The starting design was an antibody Fv set against the AraC/XylS-type helix-turn-helix domain of YdiP, an uncharacterized transcriptional regulator from Escherichia coli. All structures and binding effects described here were predicted by computer, not measured in a laboratory.

Target: KDILFYLNNNYREKITLEQLSKKFRASVSYICHEFTKEYRISPINYVIQRRMTEAKWSLTNTELSQAEISWRVGYENVDHFAKLFLRHVGCSPSDYRRQ

Starting design: VH: QVQLQQSDAELVKPGASVKISCKASGYTRTKNLMHWVKQKPEQGLEWIGYINLNNGETKYNEKFKGKATLTADKSSSTAYMQLNSLTSEDSAVYFCKMDSPRYWGQGTTLTVSS VL: DIVMTQSQKFMSTSLGNRVSVTCKASQNIRKLLAWFQQKPGQSPKTLIYSAKKRVSGVPDRFTGSGSGTDFTLTINNVQSEDLAEYFCQQYYIVHLTFGGGTKLEIK

The predicted pose of the binder on its target:
């Protein structure tokens, strides 16, 4: 679907439901309902998941700092990134890199 | 504290192949991407690709597919770049560099001469 | 690809002056930009990473600024050893790209 393709190619950028509504010429409610029906996850949570996947790769394959990784995957605030990572991955970025 | 030591300059004939090495030392982590970069006078710097020193995974700039082959020896922390079917356009200085932007090799000059 | 543009190929200055080298990215790269110095026949030496962070041992007269698409390397109190070419580099994505370089000359 066009929305999924867009999210996969733009997850590093700020994404809001208003932006999706404007771009795909559909209401926020319609987009959320149809996307969740098809993919079993909200569009915004999908973006977070995609960002966490990239963060995991960067933690294991690069020497980039947590701040640099947070910026690369779309977060300006490294503390916010770390909290989201802990919530969605189950351990801190530092612990994940150590394994 | 990381040091990247590249092999010596090469003078080679058109059509030949050459293999340039880059040994990493002073490094405590093995999970690193080693990038290769080409620099020609007046043409600037071009990214060739990377190799993951830990697992051998590679990615290439499309322009260099078929020209460059990246390999690594994890036990010696050494990356290699082989350049095939050499022409005068391949004459350049080639650098290895770590994924961290702070570390560059000293460069290896390749001259392809008839 | 992310295009990195240094619009000034040459800059000329006098000892003690302040100069600024600019770099523009074709898209938002946040702060994932490095500056490196290269003297003839020598390997690159990175001065700044994360847009603003100075590498250990680099004089504090070198400062980096900017975020997103517009970045500046400022050299205060230019010294004779600063005669070199300066490049920006993005590492926002693994396909690295580089500015065309700015040669600093001292009159």
């Amino acid at each position: 679907k066009d929305i999924l393709f867009y999210l996969n190619n733009n997850y590093r950028e700020k994404i809001t439901l208003e932006q999706l509504s404007k771009k795909f010429r559909a209401s926020v409610s319609y987009i959320c309902h149809e996307f969740t029906k098809e993919y079993r996850i909200s569009p915004i949570n999908y973006v977070i998941q995609r960002r966490m996947t990239e963060a995991k790769w960067s933690l294991t394959n690069t020497e980039l700092s947590q701040a640099e990784i947070s910026w690369r995957v779309g977060y300006e605030n490294v503390d916010h990134f770390a909290k989201l990572f802990l919530r969605h991955v189950g351990c801190s970025p530092s612990d994940y890199r150590r394994q | 504290q990381v040091q990247l030591q590249q092999s010596d300059a090469e003078l080679v004939k058109p059509g030949a192949s050459v293999k340039i090495s880059c040994k990493a030392s002073g490094y405590t982590r093995t999970k690193n991407l080693m990038h290769w970069v080409k620099q020609k006078p007046e043409q600037g710097l071009e990214w060739i690709g990377y190799i993951n020193l830990n697992n051998g995974e590679t990615k290439y700039n499309e322009k260099f597919k078929g020209k460059a082959t990246l390999t690594a020896d994890k036990s010696s922390s050494t990356a290699y770049m082989q350049l095939n079917s050499l022409t005068s356009e391949d004459s350049a200085v080639y650098f290895c560099k770590m994924d961290s932007p702070r570390y560059w090799g000293q460069g290896t000059t390749l001259t392809v001469s008839s | 690809d992310i295009v990195m543009t240094q619009s000034q190929k040459f800059m000329s200055t006098s000892l003690g002056n302040r100069v600024s080298v600019t770099c523009k990215a074709s898209q938002n790269i946040r702060k994932l930009l490095a500056w490196f110095q290269q003297k003839p026949g020598q390997s690159p030496k990175t001065l700044i990473y994360s847009a603003k962070k100075r590498v250990s041992g680099v004089p504090d007269r070198f400062t980096g600024s900017g975020s997103g698409t517009d970045f500046t390397l400022t050299i205060n109190n230019v010294q004779s050893e600063d005669l070199a070419e300066y490049f920006c580099q993005q590492y926002y994505i693994v396909h690295l790209t580089f500015g065309g370089g700015t040669k600093l000359e001292i009159k």

Numbering is sequential along each chain. Binder residues are marked VH or VL, and unmarked residues belong to the target.

VH lay over Trp57 and the stretch from Thr60 to Glu63, while VL covered the helix bearing Glu68, Trp71 and Arg72 and reached across to Arg12. Each mutant was made from the best design so far, called the working design, and compared with it.

## Mutant 1: VL 50, 91 and 93

The replacements were VL Ser50Leu, Tyr91Phe and Ile93Tyr. VL Ser50 and Tyr91 had both hydrogen-bonded to Glu68, while VL Ile93 only grazed Arg72.

Binding probably deteriorated sharply, and the starting design stayed. The mutant could not be placed on the target with confidence. Removing two hydroxyls may have left the Glu68 carboxylate short of partners.

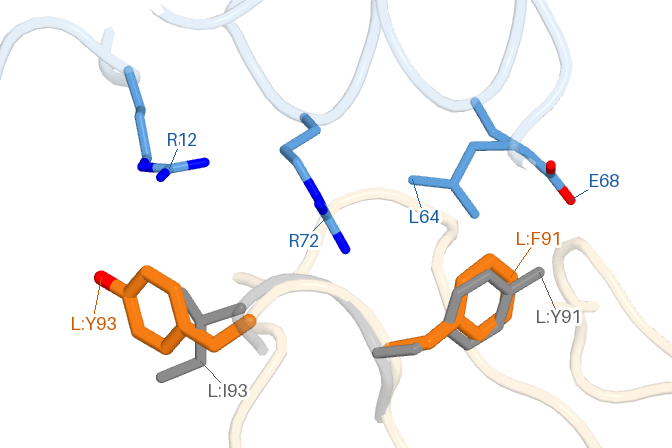
VL Tyr91Phe and Ile93Tyr near Arg12, Leu64, Glu68 and Arg72, with old side chains in gray, new ones in orange and target residues in blue. These views use one predicted model apiece and draw its polar contacts as dashes; the text counts only contacts that most of the models share.

## Mutant 2: VH 99 and VL 31

VH Asp99Asn changed a residue resting against Thr62, and VL Lys31Arg one lying on Trp71.

Affinity was estimated to be higher, and this became the working design. VL Arg31 stayed on Trp71, while VH Asn99 only brushed Thr62 and Leu64. VL Arg30 lost a salt bridge to Glu76, and VL Tyr91 a backbone hydrogen bond to Arg72. The contacts don't explain the gain, though shedding a negative charge near Glu63 may have helped.

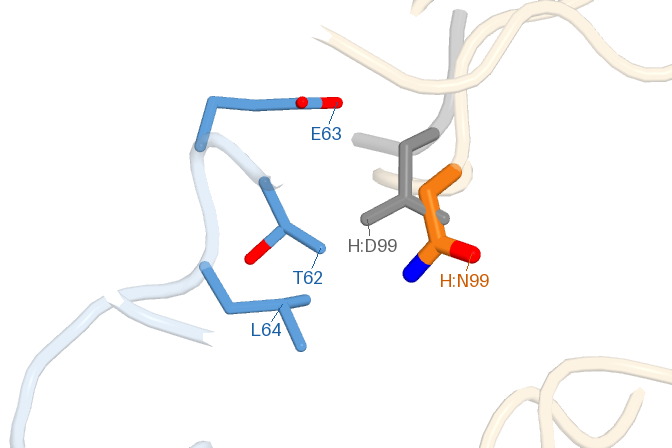
VH Asp99Asn beside Thr62, Glu63 and Leu64.

## Mutant 3: VH 101 and VL 92

Next came VH Pro101Arg and VL Tyr92Phe. The proline had no stable contact. The tyrosine lay against Arg12 and Arg72 and, in the working design, hydrogen-bonded to Glu13.

Predicted affinity came out ahead, and both replacements were kept. VH Arg101 formed a salt bridge with Glu68, plausibly the main benefit. VL Phe92 gave up the Glu13 bond but held both arginines. VH Tyr50 also settled against Trp57, and VL Tyr91 regained its bond to Arg72.

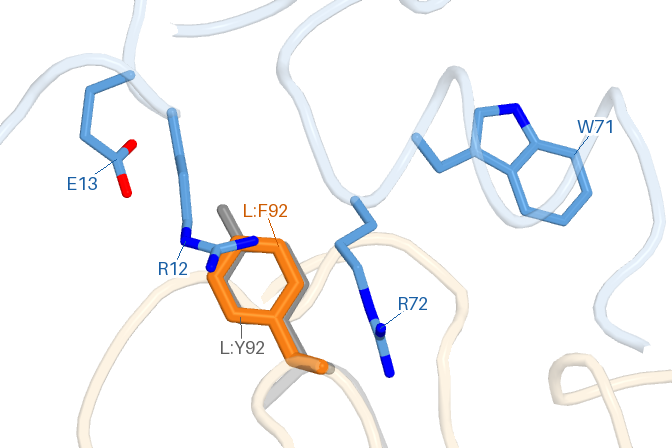
VL Tyr92Phe among Arg12, Glu13, Trp71 and Arg72.

## Mutant 4: VL 27, 30 and 92

This mutant combined VL Gln27Trp, Arg30Thr and Phe92Gln. VL Gln27 had skimmed Glu13, and VL Phe92 lay against Arg12 and Arg72. VL Arg30 by now bonded to the Arg12 backbone, paired with Glu13 and leaned on Trp71.

The changes lowered predicted affinity greatly and were dropped. The binder shifted, VL Trp27 and Thr30 found no lasting partners, and VL Gln92 kept only a backbone bond to Arg72. Losing both the long cation and the ring probably loosened this edge of the interface.

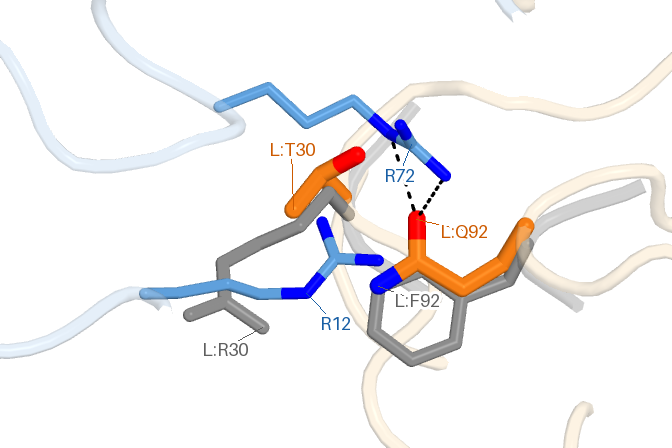
VL Phe92Gln and Arg30Thr near Arg12 and Arg72, with the old binder laid onto the new pose.

## Mutant 5: VH 33 and VL 91

VH Leu33Trp enlarged a residue touching Trp57. VL Tyr91His replaced a ring that met Leu64 and hydrogen-bonded to Glu68 and, through its backbone, Arg72.

The pair reduced modelled binding severely and was discarded. VH Trp33 lay along Thr60 to Thr62 instead, VH Asn52 lost its bond to Asn61, and VL His91 scarcely reached Leu64 or Glu68. Tryptophan may have been too bulky, histidine too short, or both.

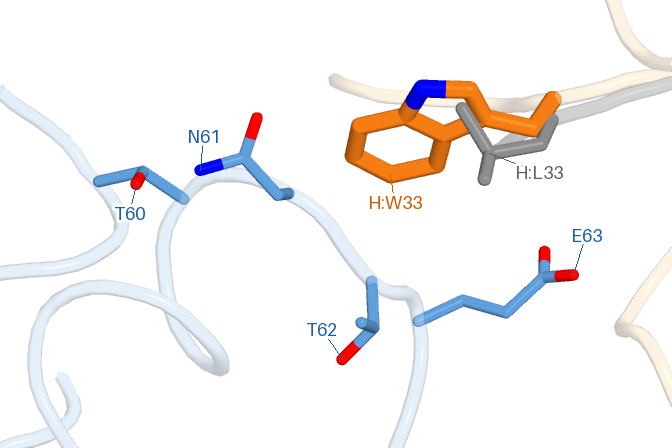
VH Leu33Trp beside Thr60, Asn61, Thr62 and Glu63, with the old binder laid onto the new pose.

## Mutant 6: VH 33 and VL 28

VH Leu33Gly removed the side chain touching Trp57, and VL Asn28Ser altered a residue with no regular partner.

Binding probably persisted about unchanged, so the working design stood. VH Gly33 grazed Asn61 and VL Ser28 grazed Glu13. New hydrogen bonds, from VH Tyr50 to Asn61 and VH Glu57 to Trp57, may have made up for the missing leucine.

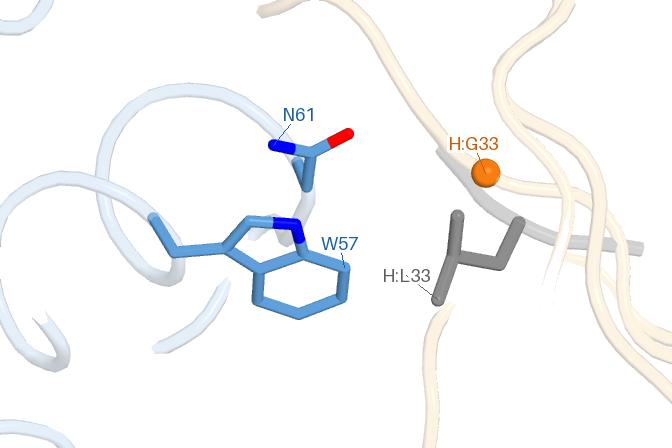
VH Leu33Gly near Trp57 and Asn61.

## Mutant 7: VH 31 and 57

The replacements were VH Lys31Gln and Glu57Phe. The lysine had touched Thr60 and the like-charged Arg97, and the glutamate just reached Trp57.

Estimated affinity was close to that of the working design, which stayed. VH Gln31 moved to Glu63, and VH Phe57 found no firm contact. Relief of repulsion and new bonds from VH Arg29 to the Arg97 and Arg98 backbone were perhaps offset by lost packing against Trp57 and Trp71.

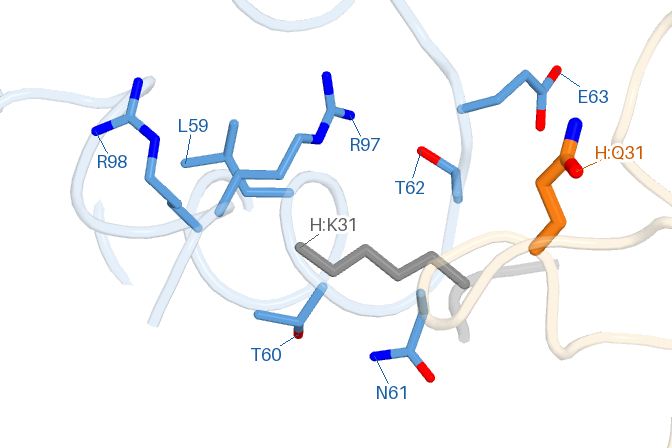
VH Lys31Gln with Thr60, Glu63, Arg97 and Arg98.

## Mutant 8: VH 100 and VL 30

VH Ser100Val changed a residue lightly touching Leu64. VL Arg30Val changed the one spanning Arg12, Glu13 and Trp71.

Predicted affinity came out far behind, and neither was kept. The binder took a different pose, with VL Val30 against Leu64 and VH Val100 just reaching Asn61. Valine lacks arginine's charge and reach, which may have cost the original pose an anchor.

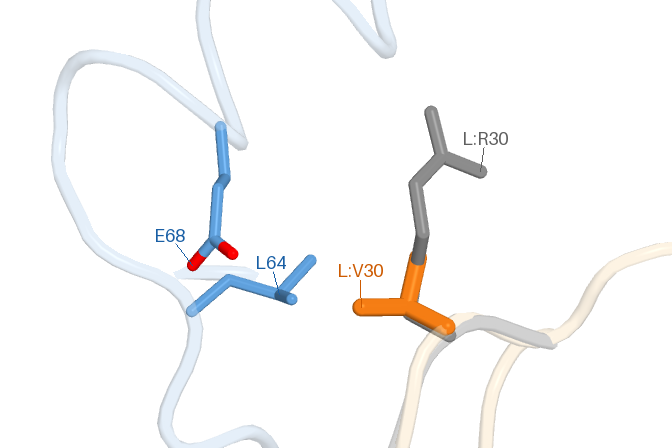
VL Arg30Val near Leu64 and Glu68, with the old binder laid onto the new pose.

## Mutant 9: VL 32 and 92

VL Leu32Tyr came with VL Phe92Tyr. The leucine had nestled among Glu68, Trp71 and Arg72, and the phenylalanine against Arg12 and Arg72.

This lowered computed affinity steeply and was set aside. No reliable pose emerged. Earlier designs had accommodated VL Tyr92, so suspicion falls on VL Tyr32, probably too large for its niche.

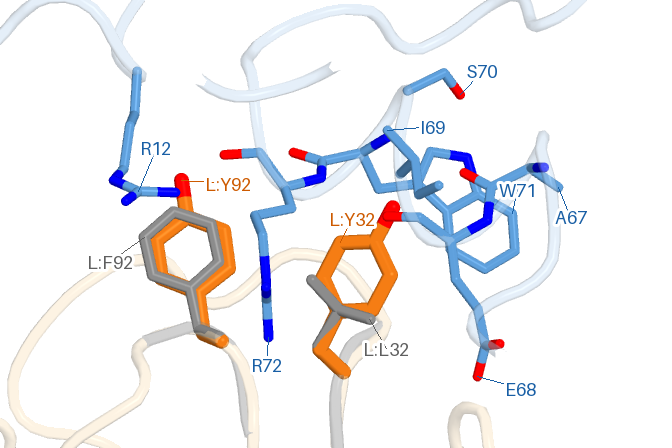
VL Leu32Tyr and Phe92Tyr near Arg12, Glu68, Trp71 and Arg72, with the mutant laid onto the earlier design's pose.

## Mutant 10: VH 31 and 32

VH Lys31Arg and Asn32His altered neighbors, the first touching Thr60 and Arg97, the second brushing Asn61.

They left predicted binding much as it was and were not adopted. VH Arg31 made a salt bridge with Glu63, while VH His32 only skimmed Thr60 and Asn61. A charge pair at this edge seemingly added little.

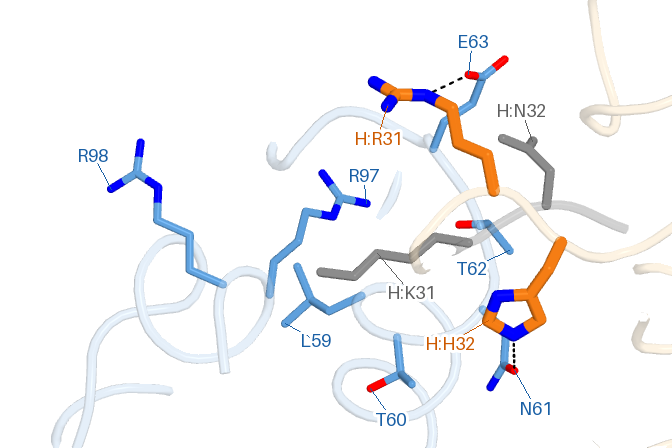
VH Lys31Arg and Asn32His near Thr60, Asn61, Glu63 and Arg97.

## Mutant 11: VH 31 and VL 49

VH Lys31Asn again replaced the lysine beside Thr60 and Arg97. VL Tyr49Asn replaced a framework residue in faint contact with Glu68.

Binding probably stayed about level, and the working design was retained. VH Asn31 grazed Glu63, VL Asn49 had no stable partner, and VH Ser100 gained a hydrogen bond to Glu63. Neither replaced side chain appeared essential.

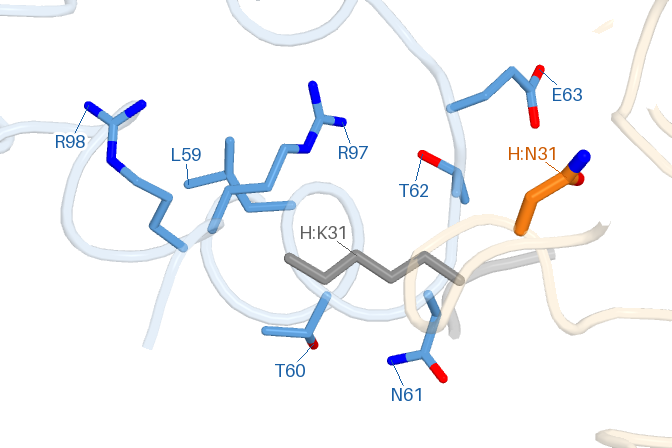
VH Lys31Asn near Thr60, Glu63 and Arg97.

## Mutant 12: VL 49 and 50

VL Tyr49Lys and Ser50Asn both lay near Glu68, which the tyrosine brushed and the serine hydrogen-bonded.

Affinity was estimated to be lower, and the pair was dropped. VL Lys49 made no steady contact, while VL Asn50 kept the bond and added packing against Glu68 and Trp71. These contacts don't account for the decline, though the larger side chain at VL 50 may have crowded the helix.

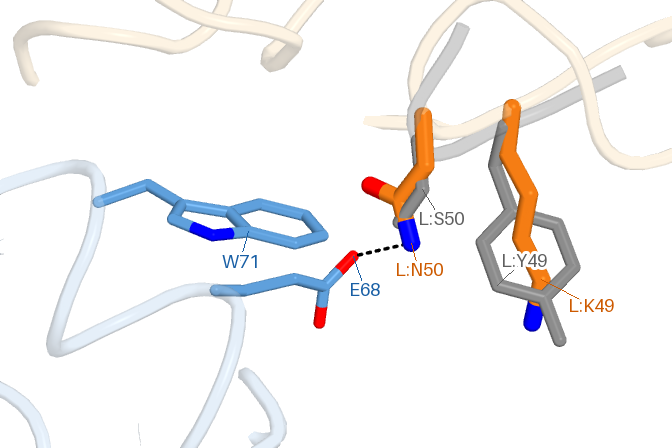
VL Ser50Asn and Tyr49Lys beside Glu68 and Trp71.

## Mutant 13: VL 32, 49 and 92

The replacements were VL Leu32Phe, Tyr49Phe and Phe92Thr. VL Leu32 had contacted Glu68, Trp71 and Arg72, VL Tyr49 had grazed Glu68, and VL Phe92 had met Arg12 and Arg72.

Predicted affinity fell far behind, so the working design remained. The binder's position was too uncertain to read contacts from. A ring at VL 32 was again suspect, although losing the ring at VL 92 could have mattered as much.

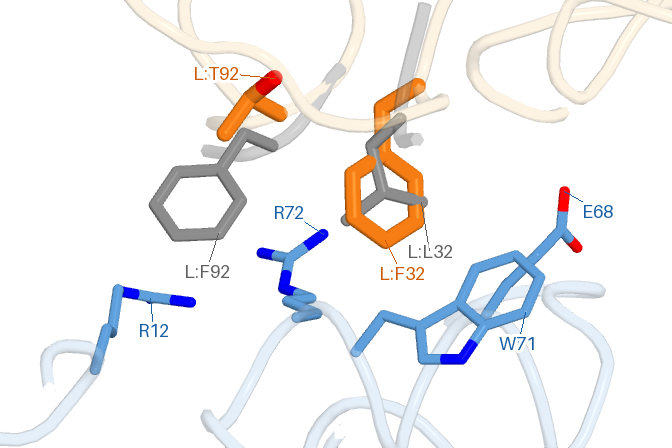
VL Leu32Phe and Phe92Thr among Arg12, Glu68, Trp71 and Arg72.

## Mutant 14: VH 99 and 100, VL 94

This mutant carried VH Asn99Gly, VH Ser100Asn and VL Val94Asp. The VH residues had lightly touched Glu63 and Leu64 respectively, and the valine rested against Trp57.

Together they raised predicted affinity and gave a new working design. VL Asp94 kept the Trp57 contact and formed a salt bridge with Arg72, despite the like charge of nearby Glu54. VH Gly99 still only grazed Glu63, but VH Asn100 made a backbone hydrogen bond to it and settled against Leu64. VH Arg101 added a salt bridge to Glu63. Better charge pairing on both chains is a plausible explanation.

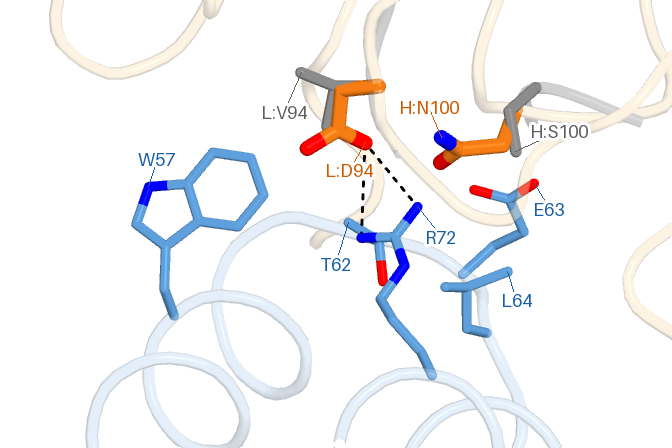
VL Val94Asp and VH Ser100Asn with Trp57, Glu63, Leu64 and Arg72.

## Mutant 15: VL 30, 31 and 94

VL Arg30Tyr and Arg31Tyr replaced two arginines on Trp71, the first also bound to Arg12 and Glu13. VL Asp94Val replaced the partner of Arg72 and Trp57.

The set reduced modelled binding and was not kept. Both tyrosines lay against Trp71, VL Tyr30 also met Glu76, and VL Val94 touched Trp57. The salt bridges to Glu13 and Arg72 were gone, and packing apparently could not compensate.

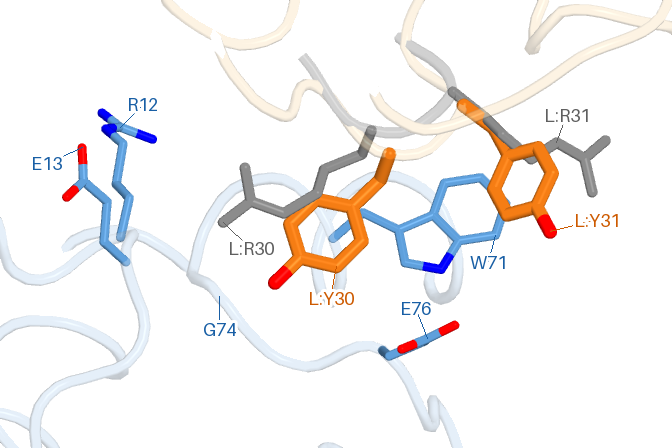
VL Arg30Tyr and Arg31Tyr near Arg12, Glu13, Trp71 and Glu76.

## Mutant 16: VH 50, VL 50 and 92

VH Tyr50Trp, VL Ser50Leu and VL Phe92Trp each added bulk. The old residues had, in turn, touched Trp57, hydrogen-bonded to Glu68, and lain against Arg12 and Arg72.

Binding probably deteriorated badly, and the mutant was discarded. Both tryptophans kept the old partners, and VL Trp92 added a backbone bond to Arg12. However, VL Leu50 pressed against Glu68 without bonding, and VH Arg101 lost its salt bridge to Glu63. As in mutant 1, a nonpolar group beside the carboxylate is a likely contributor.

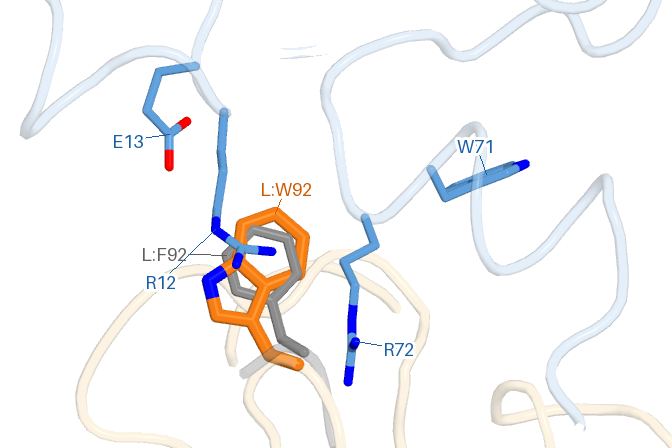
VL Phe92Trp among Arg12, Glu13, Trp71 and Arg72.

## Mutant 17: VH 33 and VL 94

VH Leu33Met and VL Asp94Ser changed two residues touching Trp57, the aspartate also pairing with Arg72.

Estimated affinity was lower than that of the working design, which stood. VH Met33 stayed on Trp57, but VL Ser94 merely brushed Arg72, and VL Leu32 lost its packing against Trp71. The missing salt bridge is a likely cause, as in mutant 15, although neither mutant tested it alone.

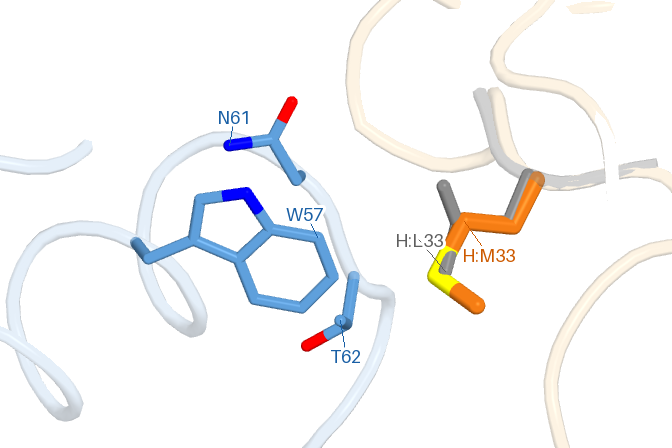
VH Leu33Met beside Trp57, Asn61 and Thr62.

## The final design

The best design was mutant 14, with a confidently modelled interface and far stronger predicted binding than the start. It carried VH Asp99Gly, Ser100Asn and Pro101Arg, and VL Lys31Arg, Tyr92Phe and Val94Asp.

Final design: VH: QVQLQQSDAELVKPGASVKISCKASGYTRTKNLMHWVKQKPEQGLEWIGYINLNNGETKYNEKFKGKATLTADKSSSTAYMQLNSLTSEDSAVYFCKMGNRRYWGQGTTLTVSS VL: DIVMTQSQKFMSTSLGNRVSVTCKASQNIRRLLAWFQQKPGQSPKTLIYSAKKRVSGVPDRFTGSGSGTDFTLTINNVQSEDLAEYFCQQYFIDHLTFGGGTKLEIK

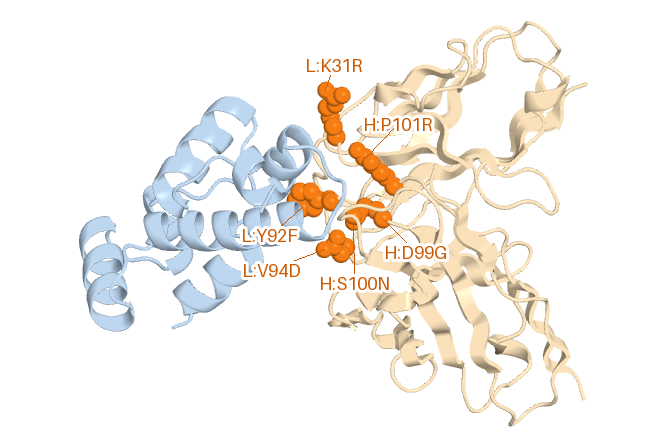
The final complex, with the target in pale blue, the binder in pale orange and side chains that differ from the start as orange spheres.

## What the target wants

Replacements always came in groups, so single-position preferences are inferences. The predictions favor matching the target's charges: arginine at VH 101 for Glu63 and Glu68, arginine at VL 30 for Glu13, and aspartate at VL 94 for Arg72. They also favor hydroxyls facing Glu68, from a small serine at VL 50 and a tyrosine at VL 91.

For packing, they favor leucine at VL 32 against the helix, arginine at VL 31 on Trp71, and phenylalanine at VL 92 against Arg12 and Arg72. Neutral residues at VH 99 and 100 suited the loop around Glu63 and Leu64. VH Leu33 and Tyr50 covered Trp57, and VH Asn52 bonded to Asn61, although the leucine appeared dispensable. VH 31 tolerated several polar side chains.

The predictions argue against rings at VL 32, larger side chains at VL 50, small polar residues at VL 92, and giving up the tyrosine at VL 91 or the charges at VL 30 and 94.